Engineer: The target is a CBS domain-containing protein from Oxalobacteraceae: MPPKKPFKPFANEADVLEIGNLMLENRLDRITISGDVDLTADKAGLALARRLHAQLGAVVEALEARELPERLPPPDAETVDNPFV

The starting nanobody, numbered sequentially along its chain, is: QVQLQESGGGLVQAGGSLRLSCAASGRTSDIYRMGWFRQAPGKEREFVATVRLSNGRTVYADFVKGRFTLSRDNAKNMVYLQMNSLKPEDTAVYYCGALTDDLWSRDSSYFDYWGQGTQVTVSS

Co-folded model of the target and the binder:
């Protein structure tokens, strides 16, 4: 069996990790976290919380390892451009 | 072991519609998401859309812009790609793919199973 590739924060524009109903979408300059999840006070909730904690830790480590600007410039607005009109 | 079979491709005029189907068979309980990629001549295989079978949650490529809708029918082990407002640049071979993990990618290398593809040709 091939080994599972890890989710490497900020390494690409393509990877997605789902943790419960949360979706972490990788990009080179940001990670989008969307959805919702209950962290219930039971063993299942603990397992989910540990996954989130570990993944956020990896994100923090990746950010701390790079030179960061104070703020990114705003993302480009979507251009309404139709070459067929 | 999972087998995927696409159907529904064909020739259509610009502005028209097609509905692609993908039937899954074999150990279908292992599938986490099913979806579609496409490949035009001289281009790399390009992500189109995926749907999570357990909850119907979809992810679409930006170029879709609401023109395609991906849906599932778990009772039939089917997914459907409804393609509307088709453009000549949508011409490609469309491949159904399946993946078995909650870590995946818009990169086709993360998909574990593939169909053989169905041709979609959009004439101007």
């Amino acid at each position: 069996m091939p080994p599972k590739k890890p989710f490497k924060p900020f390494a690409n524009e393509a990877d997605v990790l789902e943790i419960g109903n949360l979706m972490l979408e990788n990009r080179l300059d940001r990670i989008t976290i969307s959805g919702d999840v209950d962290l219930t006070a039971d063993k299942a909730g603990l397992a989910l919380a540990r996954r989130l904690h570990a993944q956020l830790g990896a994100v923090v480590e990746a950010l701390e390892a790079r030179e960061l600007p104070e703020r990114l410039p705003p993302p480009d607005a979507e251009t309404v451009d139709n070459p067929f009109v | 072991q999972v087998q995927l079979q696409e159907s529904g491709g064909g020739l259509v005029q610009a502005g028209g519609s097609l509905r692609l189907s993908c039937a899954a068979s074999g150990r279908t309980s292992d599938i986490y998401r099913m979806g579609w990629f496409r490949q035009a001549p001289g281009k790399e295989r390009e992500f189109v859309a995926t749907v999570r079978l357990s909850n119907g949650r979809t992810v679409y490529a930006d170029f879709v812009k609401g023109r395609f809708t991906l849906s599932r029918d778990n009772a039939k082990n089917m997914v459907y790609l409804q393609m509307n407002s088709l453009k000549p640049e949508d011409t490609a071979v469309y491949y159904c793919g399946a993946l078995t993990d909650d870590l995946w990618s818009r990169d086709s290398s993360y998909f574990d199973y593939w169909g053989q593809g169905t041709q979609v040709t959009v004439s101007s």

Analyst: Every structure and binding outcome discussed here is a computational prediction, with no measurement behind it.

Engineer: What happens with the binder edits R57->I in CDR2 and W104->F in CDR3?

Analyst: This candidate is expected to be a much weaker binder than the start, which remains our baseline. Originally, binder R57 hydrogen-bonds to the target's N21 backbone and touches M23, while binder W104 lies against target V16 and pairs with its backbone. The candidate has no reliable placement, so its contacts cannot show which edit matters.

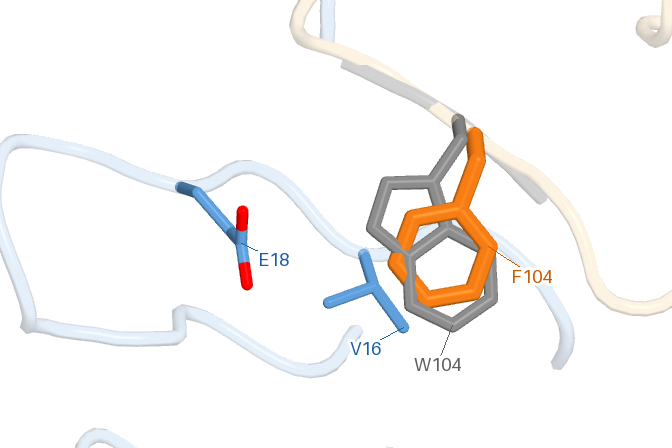
W104->F is shown with the old side chain gray, the new one orange, and target V16 and E18 blue. In every panel, a dashed line is a polar contact in that particular model; the discussion ignores those that don't recur across predictions.

Engineer: And L53->W in CDR2 with R106->Y in CDR3?

Analyst: That is expected to be a stronger binder, and both edits enter the baseline. Binder Y106 keeps the backbone bond to target A14, trades a salt bridge with E25 for a hydrogen bond, and adds packing against A14 and V16. Tyrosine plausibly suits a patch that is part nonpolar, part charged. Binder position 53 makes no lasting contact either way, though it could contribute indirectly.

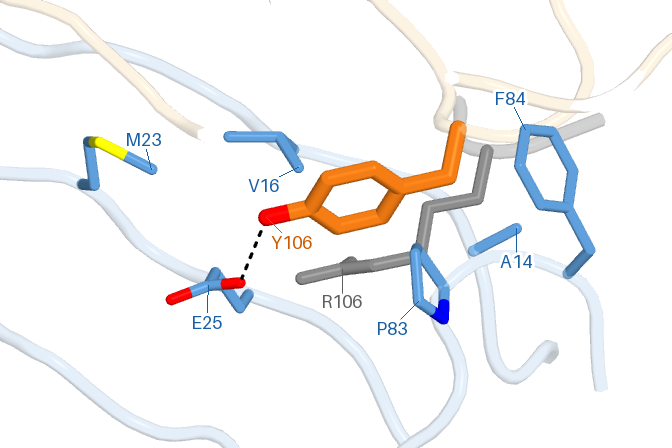
R106->Y is shown among target A14, V16 and E25.

Engineer: Suppose Y106->R restores the arginine, alongside Y32->L in CDR1.

Analyst: Expect a much weaker binder. Binder R106 regains its salt bridge to target E25 but leaves V16. Target E18 loses both the packing of binder Y32 and a hydrogen bond from binder W104. Removing either tyrosine could be responsible.

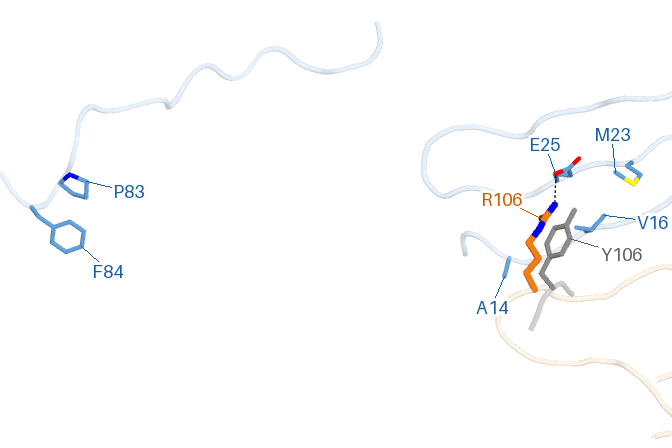
Y106->R appears beside target A14, V16 and E25.

Engineer: What about R33->Y in CDR1 and Y110->R in CDR3?

Analyst: This too is expected to be a far weaker binder. Binder R110 forms a salt bridge with target D15 and bonds to the P6 backbone, but gives up packing on K5. At target E18, binder Y33 offers a hydrogen bond and packing in place of a salt bridge, while binder Y32 and D102 stop packing there. Poorer support for that glutamate may outweigh the gains.

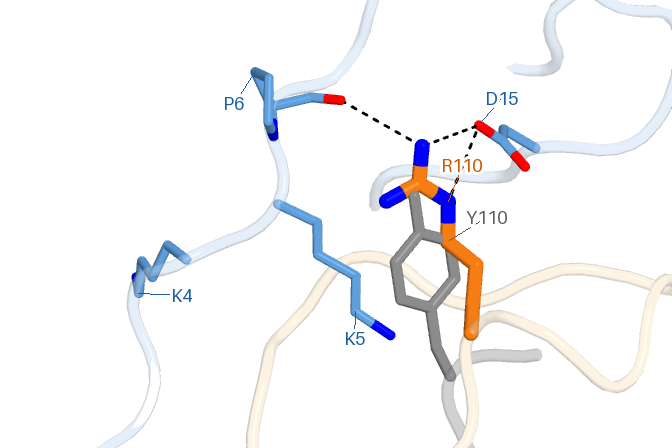
Y110->R is drawn with target K4, K5, P6 and D15.

Engineer: How does W104->F fare with Y106->I?

Analyst: The pair is expected to make a much weaker binder, and no dependable pose emerges. In the baseline, both binder rings rest against target V16, and they hydrogen-bond to E18 and E25 respectively. Neither replacement side chain can make such bonds, which may be part of the cause.

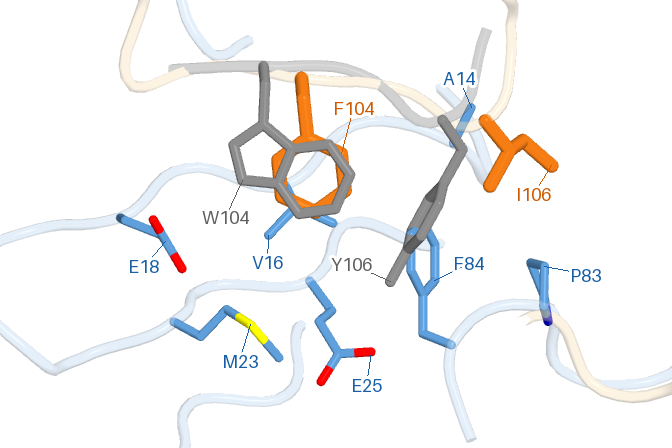
Y106->I and W104->F are shown near target A14, V16, E18 and E25.

Engineer: What do R57->K and Y106->H give?

Analyst: A far weaker binder is expected. Binder H106 only grazes target A14, losing the backbone bond and the contacts with V16 and E25, so a smaller, more polar ring seems a poor fit. However, binder K57 also shifts from target N21 to M23, and binder N55 loses its bond to N21.

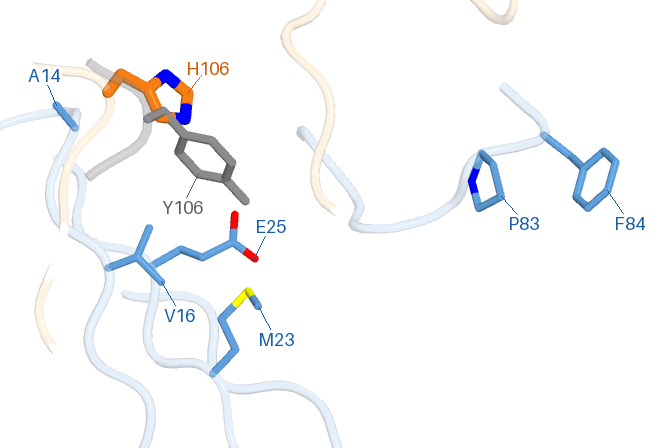
Y106->H is pictured with target A14, V16 and E25.

Engineer: In CDR3, what about D102->T and L103->Q?

Analyst: This is expected to be a comparable binder, so the baseline stands. Binder T102 keeps the backbone bond and packing with target E18, though salt bridges to target R51 and, from binder D101, to K4 disappear. Binder L103 lies against target P6, F7 and L17; glutamine keeps F7 and bonds to the K5 and F7 backbones. Those new bonds may offset the losses.

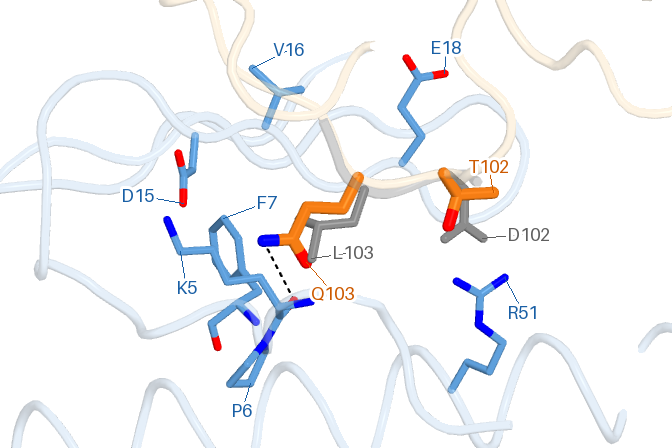
L103->Q and D102->T appear with target K5, P6, F7, E18 and R51.

Engineer: And S105->T in CDR3 together with Y106->E?

Analyst: That candidate is expected to be a much weaker binder, with no trustworthy pose. Glutamate would put negative charge near target E25, while threonine adds a methyl where binder S105 bonds to target D15 and the A14 backbone. Repulsion and crowding are both plausible.

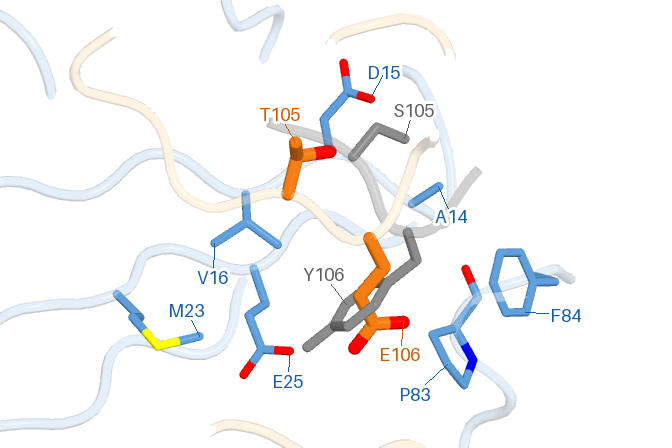
Y106->E and S105->T are laid onto the baseline's pose near target A14, D15, V16 and E25.

Engineer: Take Y106->N with Y110->E.

Analyst: Again the expectation is a far weaker binder, and its placement is uncertain. Asparagine lacks the broad ring that covers target A14 and V16. Binder Y110 rests on target K5 and D15 and hydrogen-bonds to the latter, so glutamate there might repel that aspartate.

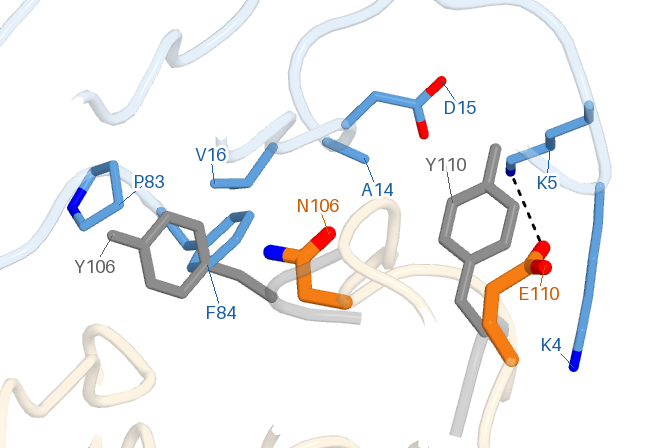
Y106->N and Y110->E are drawn beside target K5, A14, D15 and V16.

Engineer: What comes of L99->I and D102->R, both in CDR3?

Analyst: It is expected to be about as strong a binder as the baseline, and neither edit is kept. Binder position 99 has no persistent contact before or after. Binder R102 brings like charge near target R51, yet retains the backbone bond and packing with E18. This suggests that negative charge is dispensable here.

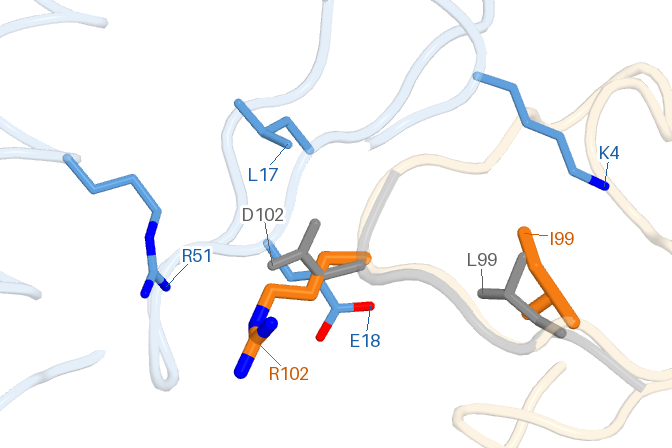
D102->R and L99->I are shown with target K4, L17, E18 and R51.

Engineer: What if L103->P accompanies W104->F?

Analyst: A much weaker binder is expected, and it cannot be placed reliably. Proline could distort the loop where binder L103 meets target P6, F7 and L17, between the two residues that pair with the target's V16 and E18 backbones. Phenylalanine also lacks tryptophan's hydrogen-bond donor for E18. W104->F recurs in poor candidates, which casts suspicion on it, but always with a partner edit.

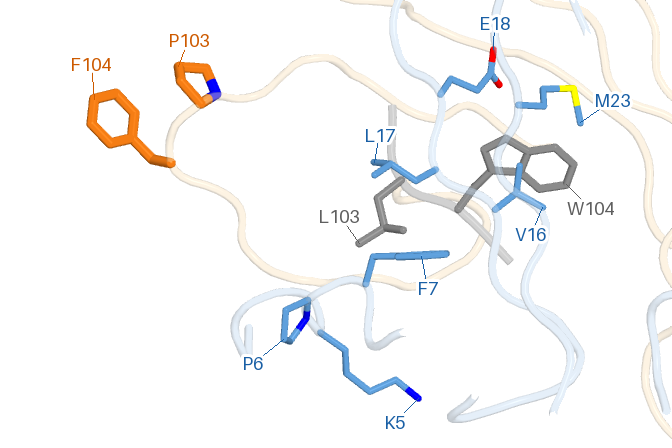
L103->P and W104->F are laid onto the baseline's pose near target P6, F7, V16, L17 and E18.

Engineer: How about L99->V with its neighbour T100->L?

Analyst: Together they are expected to yield a stronger binder, which becomes the baseline. Neither position touches the target consistently, before or after, so direct contacts do not explain it. Elsewhere, the binder's framework D62 now meets target P83, and binder D107 meets A14. The edits may adjust how the loop sits.

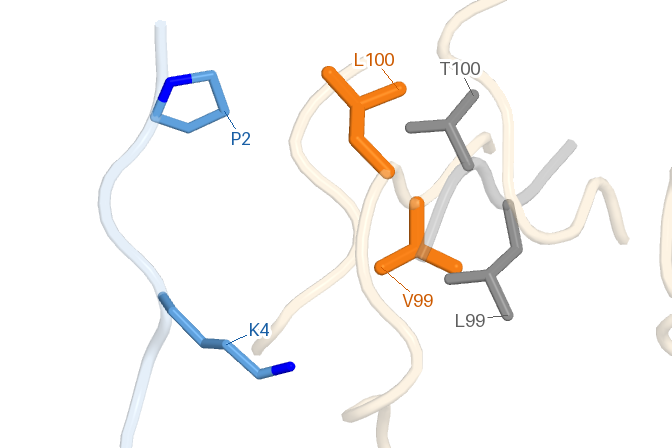
T100->L and L99->V are drawn with target P2 and K4.

Engineer: What do D102->E and S105->T do?

Analyst: They are expected to give a far weaker binder. Binder E102 keeps its contacts with target E18 and R51 but loses the salt bridge to K4. Binder T105 still bonds to target D15 and adds a bond to the A14 backbone, yet stops packing against D15. These modest shifts hardly account for so large a drop; perhaps threonine's branch fits badly in this closely paired stretch.

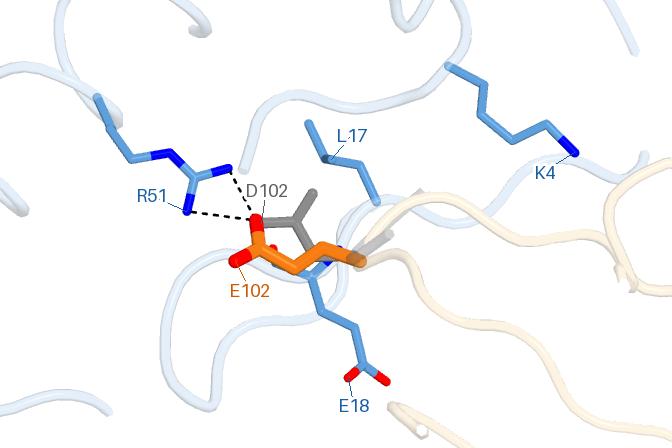
D102->E appears among target K4, L17, E18 and R51.

Engineer: Consider Y106->F with S109->K, also in CDR3.

Analyst: This is expected to be a weaker binder. Binder F106 keeps the backbone bond and packing at target A14 and still covers V16, but loses the bond to E25 and the contact with F84. Binder position 109 has no lasting contact in either form. Tyrosine's hydroxyl probably helps, although the lysine could share the blame.

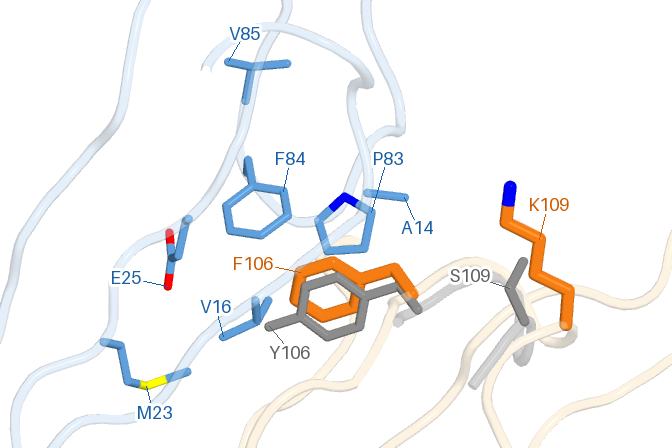
Y106->F and S109->K are shown with target A14, V16, E25 and F84.

Engineer: And Y32->K in CDR1 with R52->I in CDR2?

Analyst: Expect a much weaker binder. Binder R52 forms a salt bridge with target E18 and hydrogen-bonds to N21 and the G20 backbone, whereas isoleucine merely brushes E18. Binder K32, despite its positive charge, does not replace tyrosine's bond and packing with E18. Stripping two partners from that glutamate is a likely cause.

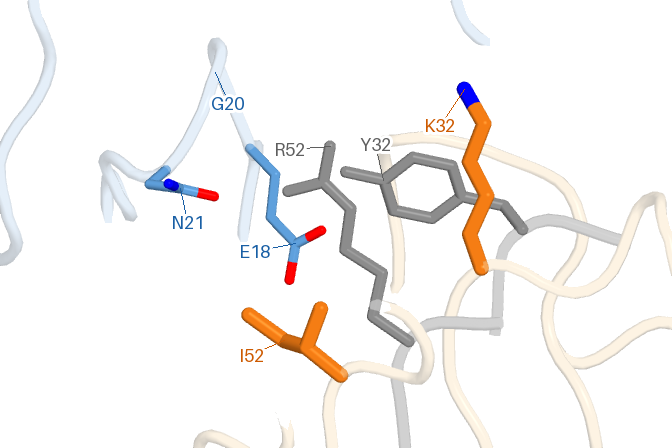
R52->I and Y32->K are pictured beside target E18, G20 and N21.

Engineer: How do R33->H and S105->D fare?

Analyst: The candidate is expected to be a far weaker binder, with no settled pose. Histidine is mostly uncharged, so it would be a poor substitute in binder R33's salt bridge to target E18. Aspartate at binder position 105 would face target D15, possibly turning a hydrogen bond into repulsion.

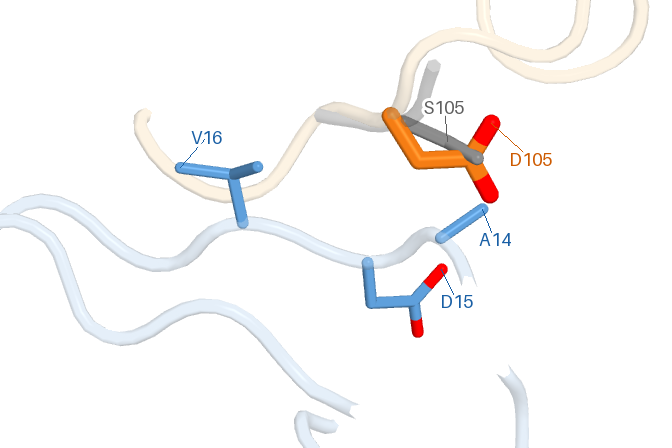
S105->D is drawn near target A14, D15 and V16.

Engineer: What about R52->K with Y110->F?

Analyst: A binder of similar strength is expected, and the baseline is unchanged. Binder K52 reproduces arginine's bonds to target E18, G20 and N21, suggesting that either long, positive side chain serves. Binder F110 stays on target K5 but leaves D15, a loss that a new salt bridge from binder D112 to target K4 may offset.

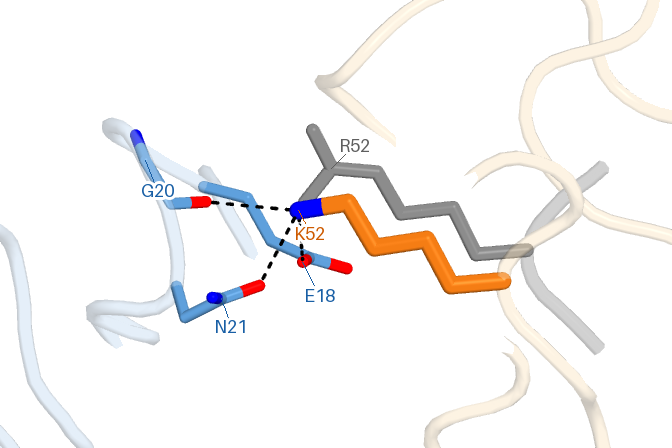
R52->K is shown with target E18, G20 and N21.

Engineer: And Y32->H with Y106->G?

Analyst: That is expected to be a much weaker binder. Binder H32 preserves the hydrogen bond and packing with target E18. Binder G106, however, scarcely reaches target A14, losing the backbone bond and the contacts with V16, E25 and F84, while binder S105 loses its bond to target D15. Glycine, flexible and without a side chain, seems the likelier cause.

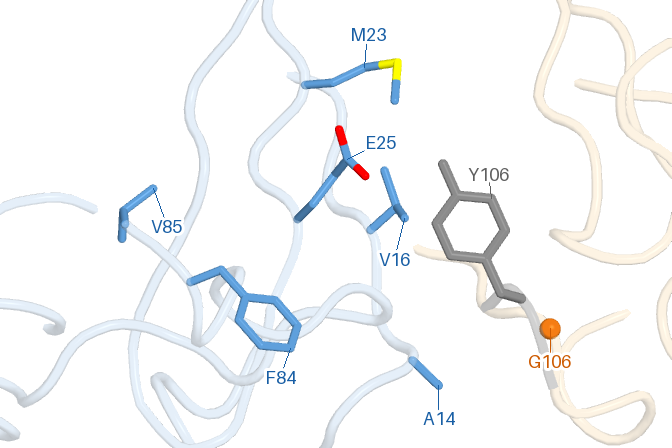
Y106->G appears with target A14, V16, E25 and F84.

Engineer: Which design comes out best overall?

Analyst: The one carrying L53->W, L99->V, T100->L and R106->Y. It is expected to be a much stronger binder than the start, with moderate confidence in its predicted interface. Its sequence is: QVQLQESGGGLVQAGGSLRLSCAASGRTSDIYRMGWFRQAPGKEREFVATVRWSNGRTVYADFVKGRFTLSRDNAKNMVYLQMNSLKPEDTAVYYCGAVLDDLWSYDSSYFDYWGQGTQVTVSS

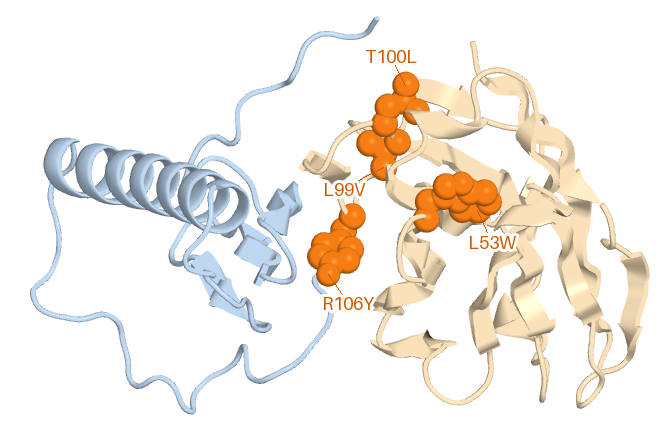
The final complex is shown with the target pale blue, the binder pale orange, and side chains that differ from the start as orange spheres.

Engineer: So what does this target want from a binder?

Analyst: The predictions favor a CDR3 whose backbone at binder positions 102, 104 and 106 pairs with target E18, V16 and A14. Since the edits came in pairs, individual preferences are inferences. They point to tryptophan at 104, a small serine at 105 facing target D15, and tyrosine at 106, with its ring on target A14 and V16 and its hydroxyl reaching E25. They also favor surrounding target E18 with binder Y32, R33 and an arginine or lysine at 52. Binder V99 and L100 are favored together, apparently indirectly.

There seems to be room for threonine or arginine at binder position 102, glutamine at 103 and phenylalanine at 110. The predictions argue against proline at 103, threonine at 105, replacing the rings at 104 or 106, placing acids opposite target D15 or E25, and taking positive partners away from target E18.